# Reading the interface between a minibinder and ribonuclease VapC

The target, ribonuclease VapC from Actinomycetes: MIYLDTAALVKLIRHEAESAALVDWLDERQGTVLVTSTLAEVEVSRALLRSDPGLLTDVPAVMARVAKYEIDDVVRRTAAAYPSPDLRSLDAIHLATAHAVFGRQLTSFVTYDKRLLAVAEALGLPTDSPGAAGPATP

The starting design, a 69-residue minibinder: NPLEGVDEEDFRRYLMERYGGDAAAAFEGFDERMAAAESEEDIAHARRFFETVMNHMIEQAAAYLKANR

Predicted starting complex, target first:
């Protein structure tokens, strides 16, 4: 399973610098289930309303391609318990959903937030940011 | 019914060809969570994990076969 955070999902709707690489990367992985949090249904729409409200009509089709996990007791307890004081609440929900729910069945945690990548890597999650300029060559 | 008008054998073949690895991962993940479960909440969590992934794969496969028949 591949976890897409809100920023990754927005790149599938709004054309951004990384969007073409992300689409190609996902097209090479069509056999893998895409997963996210139900939080992303709120965040994607709120982000597009602010930047490109004409794209809101594209949200249902993109979100239909992604399995959405509820913010249940396990997610909330896990998100609240992360020790890092710099981890924002919404990022903690994405991280808890990816890590505590999907765990070792996750083949990638896809985000473009460098702080969130660092926390995910410290937890041992596989991470990707297709089309991003990395801090170093892989 | 997401399988309405879908041939069962074509559906099974497509699901296994497209999602066989992730279907196996969903069953493995369910079994691991059930084996570790100590409460009814742990059991409910294991089911929610499995149903979230499995139902999505079923819906995607059915939609694909209907669009490409």
């Amino acid at each position: 399973m591949i976890y897409l955070d809100t920023a990754a999902l927005v790149k599938l709707i709004r054309h951004e610098a990384e969007s073409a690489a992300l689409v190609d990367w996902l097209d090479e992985r069509q056999g893998t289930v895409l997963v996210t949090s139900t939080l992303a249904e709120v965040e994607v729409s709120r982000a597009l309303l602010r930047s490109d409200p004409g794209l809101l009509t594209d949200v249902p089709a993109v979100m239909a391609r992604v399995a959405k996990y509820e913010i249940d007791d396990v997610v909330r307890r896990t998100a609240a318990a992360y020790p890092s004081p710099d981890l924002r609440s919404l990022d903690a929900i994405h991280l808890a959903t990816a890590h505590a729910v999907f765990g070792r069945q996750l083949t990638s945690f896809v985000t473009y937030d460098k702080r969130l990548l660092a926390v995910a890597e410290a937890l041992g999650l596989p991470t990707d940011s297709p089309g991003a300029a990395g801090p170093a060559t892989p | 019914n997401p399988l309405e008008g879908v041939d069962e054998e074509d559906f099974r073949r497509y699901l296994m060809e497209r999602y066989g690895g992730d279907a196996a991962a969903a069953f493995e993940g369910f079994d691991e969570r059930m084996a570790a479960a100590e409460s009814e909440e742990d059991i409910a969590h294991a089911r929610r994990f499995f149903e979230t992934v499995m139902n999505h794969m079923i819906e995607q496969a059915a939609a694909y076969l209907k669009a490409n028949r």

The site on VapC combines nonpolar side chains (M1, V33, V101, F102), the ring of Y69, accessible backbone groups and charged residues such as D72 and R104. The binder meets it with helix 1 and helix 2.

All structures and outcomes here are model predictions, and none comes from an experiment. Each variant adds one mutation to the parent, the best design so far, and is judged against that parent.

## Contacts with the target's loops

What does R18T, in the binder's helix 1, do to binding?

Computed binding stays about level, and the parent is kept. The arginine lies against target Q30 and hydrogen-bonds to its backbone, while the shorter threonine only grazes Q30 and G31. Binder R48 also gains a salt bridge to target E70, so the lost bond may be either unimportant or compensated.

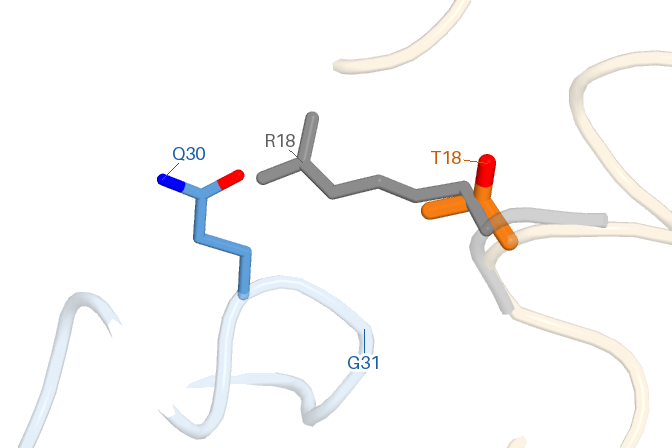
R18T beside target Q30 and G31, with the old side chain in gray, the new one in orange and target residues in blue. Throughout, dashed lines are the polar contacts of just the one model drawn; a bond that most other predictions lack is treated as absent in the text.

How does E32Y, further along helix 1, compare?

It is predicted to bind about as tightly as the parent and is not adopted. The glutamate's hydrogen bond to target Q105 gives way to a tyrosine resting against target R104, apparently an even trade.

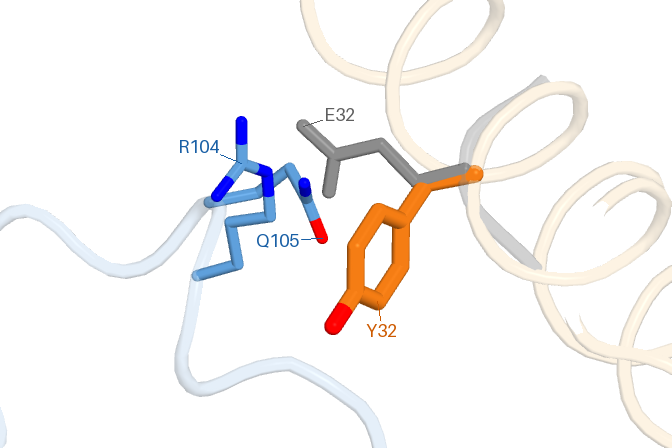
E32Y with target R104 and Q105.

## The binding face of helix 2

What follows when F49M replaces a ring in helix 2 with a flexible chain?

The variant is predicted to bind more weakly, so F49 stays. The phenylalanine nestles among target M1, V101, F102 and Q105. With methionine, the binder docks differently, and this position meets target L12, I13 and V62 instead. The ring's shape, beyond its nonpolar character, probably helps hold the binder in place.

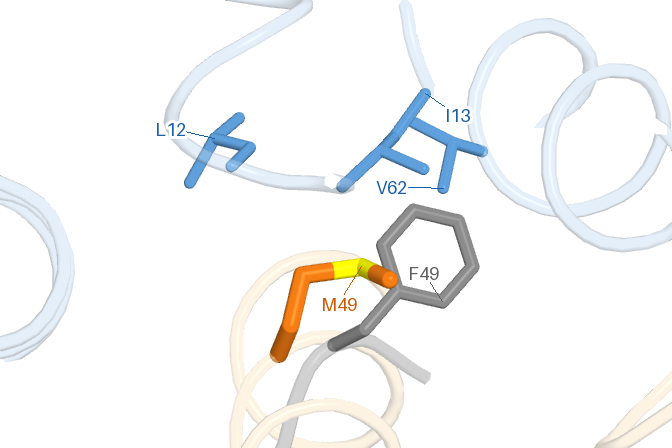
F49M with target L12, I13 and V62, the parent binder overlaid on the new pose.

What is the effect of M57R, later in the same helix?

Computed binding goes down sharply, and the mutation is dropped. Methionine sits against target V33, which arginine hardly reaches. Binder Y19 also loses V33, and binder H56 loses its packing and backbone hydrogen bond with target R65, although binder T52 picks up target A67. A charge beside the nonpolar valine seems to unsettle the surrounding interface.

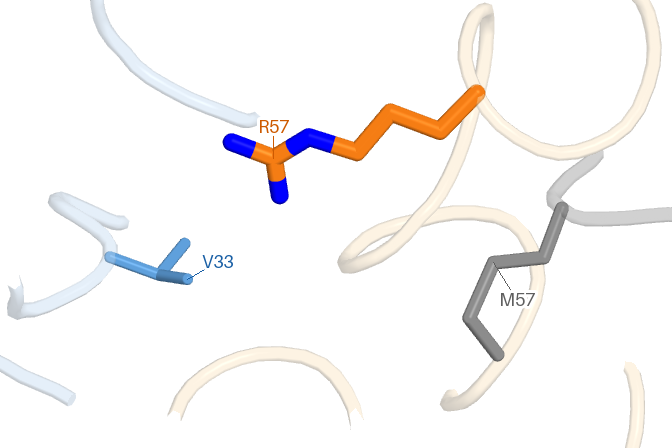
M57R near target V33, with the parent binder superimposed on the new pose.

Does it matter if R48K swaps one positive side chain for another on helix 2?

The swap is computed to be neutral, and R48 remains. Either residue leans on target Y69 and forms a salt bridge with target D72. Lysine also touches target E70, while binder H45 loses its hydrogen bond to Y69. Preserving the charge pair may be enough here.

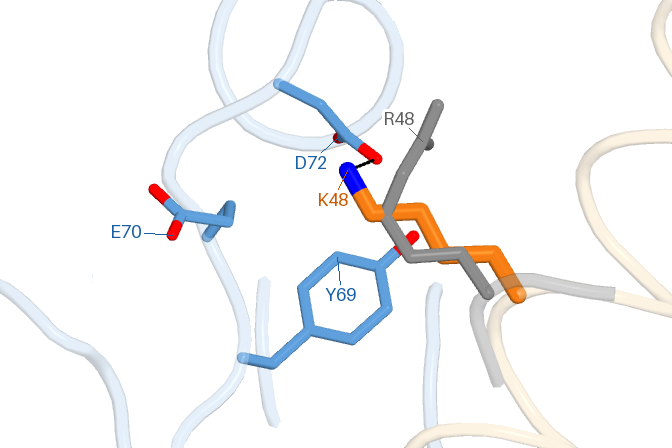
R48K among target Y69, E70 and D72.

## Along helix 1

What happens when A26V enlarges a small side chain in helix 1?

The variant is predicted to bind more tightly and becomes the parent. Alanine and valine both merely brush target M1, so the contacts do not explain the gain.

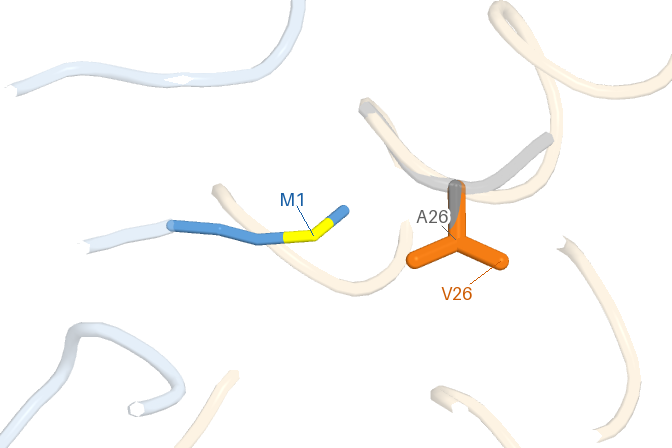
A26V next to target M1.

How does the binder respond to Y19S?

This mutation is computed to be unfavorable and is set aside. Tyrosine reaches from helix 1 to target V33, whereas serine makes no lasting contact. Binder R18 also loses its hydrogen bond to the backbone of target Q30, and binder V53 comes away from V33. The large ring may support the packing around that target valine.

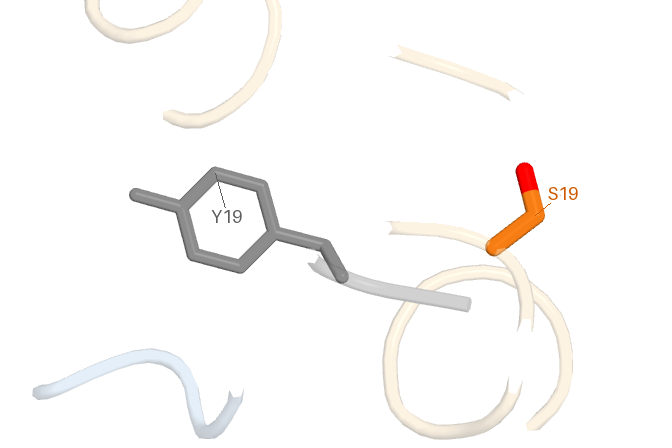
Y19S, with the parent binder overlaid on the new pose and no target residue near enough to show.

What comes of reversing a binder charge with E32R?

Computed binding is essentially unchanged, so E32 stays. In this parent the glutamate forms a salt bridge with target R104, and arginine puts like charges side by side. Binder R33 loses its hydrogen bond to target Q105 and binder F49 leaves target M1, while binder D22 gains a bond to the M1 backbone. With glutamate, tyrosine and arginine all tolerated, position 32 appears to contribute little.

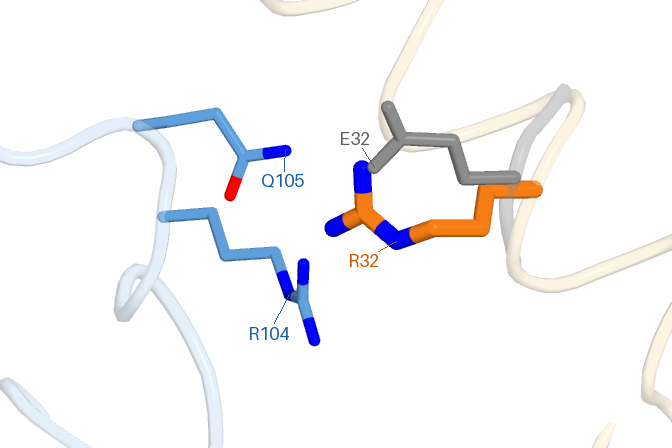
E32R with target R104 and Q105.

Where does A23I, also in helix 1, leave the design?

Computed binding goes up, and I23 joins V26 in the parent. Neither alanine nor isoleucine holds a contact with the target. However, binder V26 now settles against target M1, while binder F49 loses touch with target Q105. The benefit may be indirect, perhaps through how helix 1 sits.

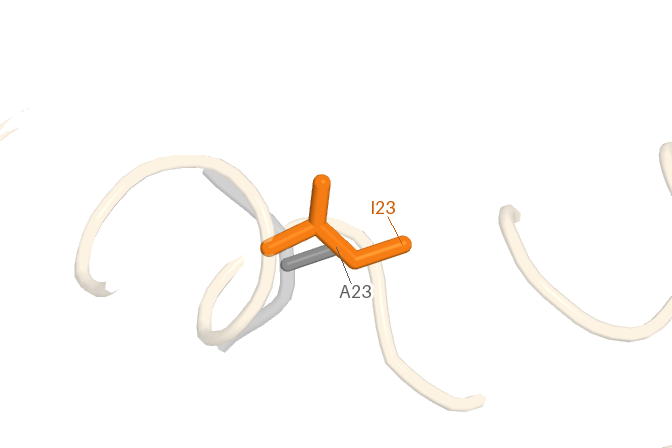
A23I, with no target residue close enough to draw.

## Around target M1 and V33

What does an acid at the binder's position 49, F49D, bring?

It is computed to be strongly unfavorable, and the parent stands. Phenylalanine fits against target M1, V101 and F102, but the aspartate variant cannot be placed reliably, so its contacts are unknown. As with methionine, losing the ring probably matters, and burying a charge among nonpolar groups would add a further cost.

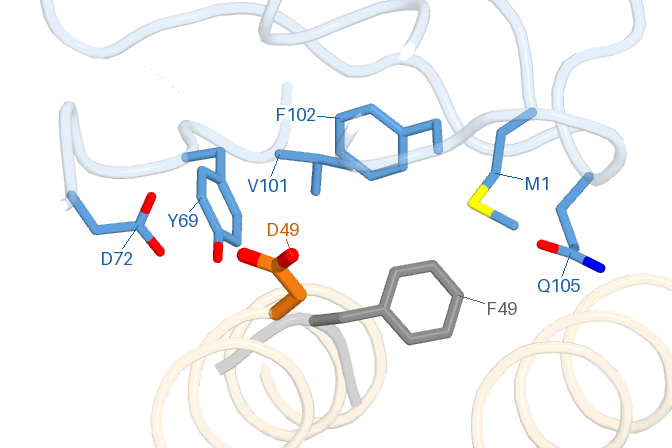
The F49D variant laid onto the parent's pose, with target M1, Y69, D72, V101, F102 and Q105.

What changes when D22E lengthens an acid in helix 1 by one carbon?

The mutation is computed to be favorable and is carried forward. Aspartate contacts target T32 and V33 and hydrogen-bonds to the V33 backbone. Glutamate keeps all of this and adds packing and a backbone hydrogen bond with target M1. Its extra reach likely lets it span these backbone groups more comfortably.

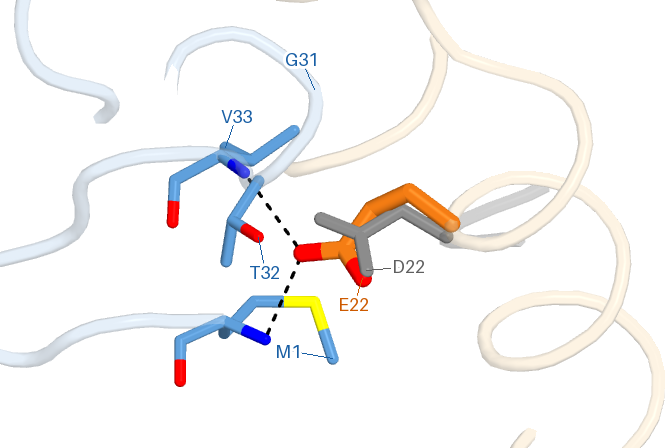
D22E with target M1, G31, T32 and V33.

How does H56F, an exchange of rings on helix 2, fare?

Predicted binding holds steady, and H56 is retained. Both rings lie along target R65, V66 and A67. Phenylalanine gives up histidine's hydrogen bond to the R65 backbone but reaches target V33, and these changes may cancel.

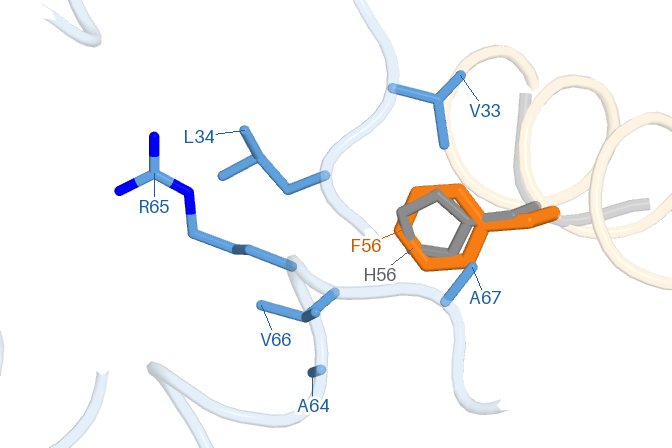
H56F with target V33, R65, V66, A67 and their neighbors.

What if E22W puts a large aromatic group on helix 1?

The variant is predicted to bind far more weakly, so E22 stays. Tryptophan still touches target M1, T32 and V33, adds Q105 and T107, and hydrogen-bonds to the G31 backbone. Yet glutamate's bonds to the M1 and V33 backbone vanish. Binder Y19 leaves target G31, and binder E32 and R33 lose hydrogen bonds to target Q105 and the F102 backbone, respectively, though binder R48 gains target E70. Broader contact apparently cannot replace a well-placed hydrogen-bond acceptor.

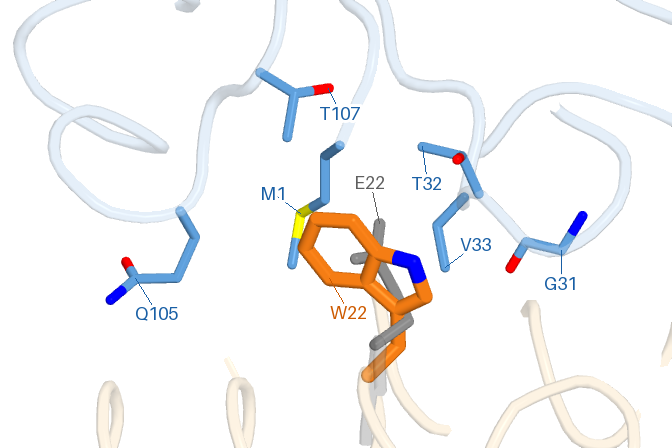
E22W amid target M1, G31, T32, V33, Q105 and T107.

## Helix 2 near target A64 and A67

What does A63R do toward the far end of helix 2?

It leaves computed binding about where it was and is not kept. Alanine has no stable contact with the target, and even the long arginine only skims target A64, suggesting that this position lies at the fringe of the interface.

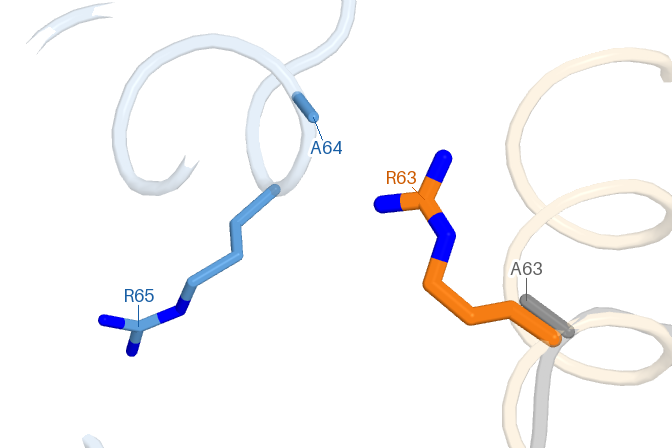
A63R near target A64 and R65.

And Q60V, about one helical turn earlier?

The variant is predicted to bind much like the parent, which stays in place. Glutamine hydrogen-bonds to the backbone of target A64, while valine keeps no regular contact. That bond seems to be worth little, perhaps because water can satisfy the same groups.

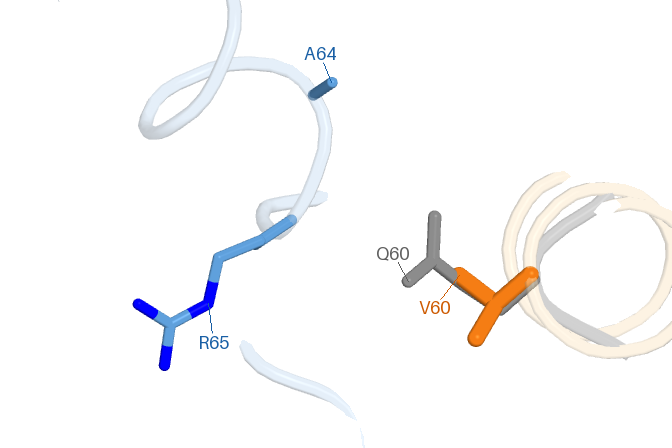
Q60V near target A64 and R65.

What results when V53F adds bulk to the middle of helix 2?

Computed binding goes down, and V53 is retained. Valine fits among target M1, V33 and F102. Phenylalanine keeps those partners and extends to target V35 and A67. Elsewhere, binder E28 gains a salt bridge to target R104, binder H45 a hydrogen bond to target D72, and binder R48 a contact with target E70. These additions do not explain the loss, though the ring may crowd a space suited to valine.

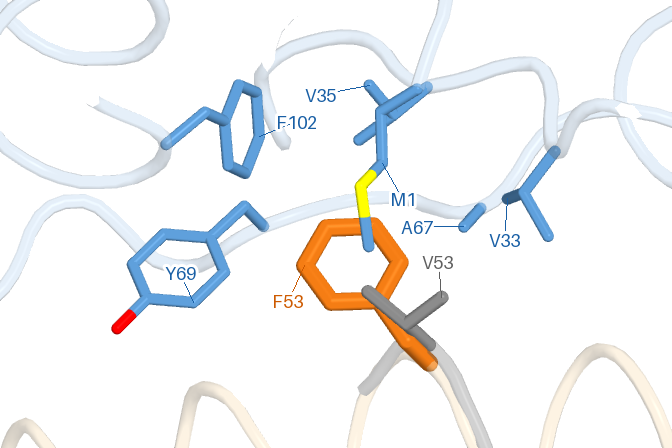
V53F surrounded by target M1, V33, V35, A67, Y69 and F102.

## The whole interface

The best design carries D22E, A23I and A26V, and is predicted to bind far more tightly than the starting design.

Its sequence: NPLEGVDEEDFRRYLMERYGGEIAAVFEGFDERMAAAESEEDIAHARRFFETVMNHMIEQAAAYLKANR

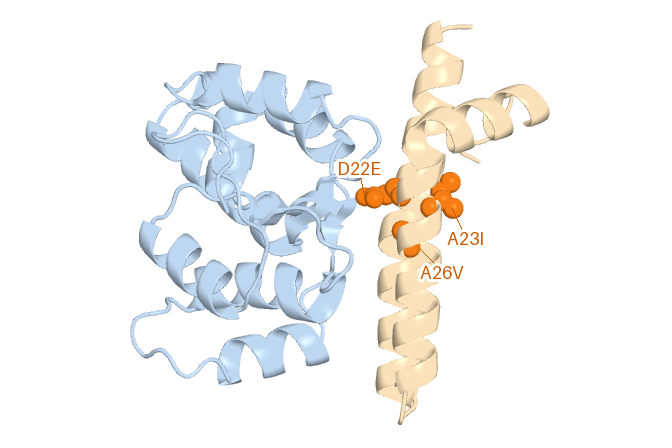
The final complex, with the target in pale blue, the binder in pale orange and side chains that differ from the start as orange spheres.

The predictions favor a binder that covers target M1, V33, V101 and F102 with side chains of suitable shape: phenylalanine at 49, a compact valine at 53, an uncharged methionine at 57 and tyrosine at 19. Beside this patch, they favor glutamate at binder position 22, long enough to hydrogen-bond to the backbone of target M1 and V33. Isoleucine at 23 and valine at 26 are preferred to alanine, despite little direct contact.

Binder positions 18, 32, 60 and 63 tolerate the mutations tried, while 48 accepts either positive residue and 56 either ring. What the predictions disfavor is removing the ring at 19 or 49, placing an acid at 49 or arginine at 57, and putting a bulky aromatic at 22 or 53, even when it touches more of the target.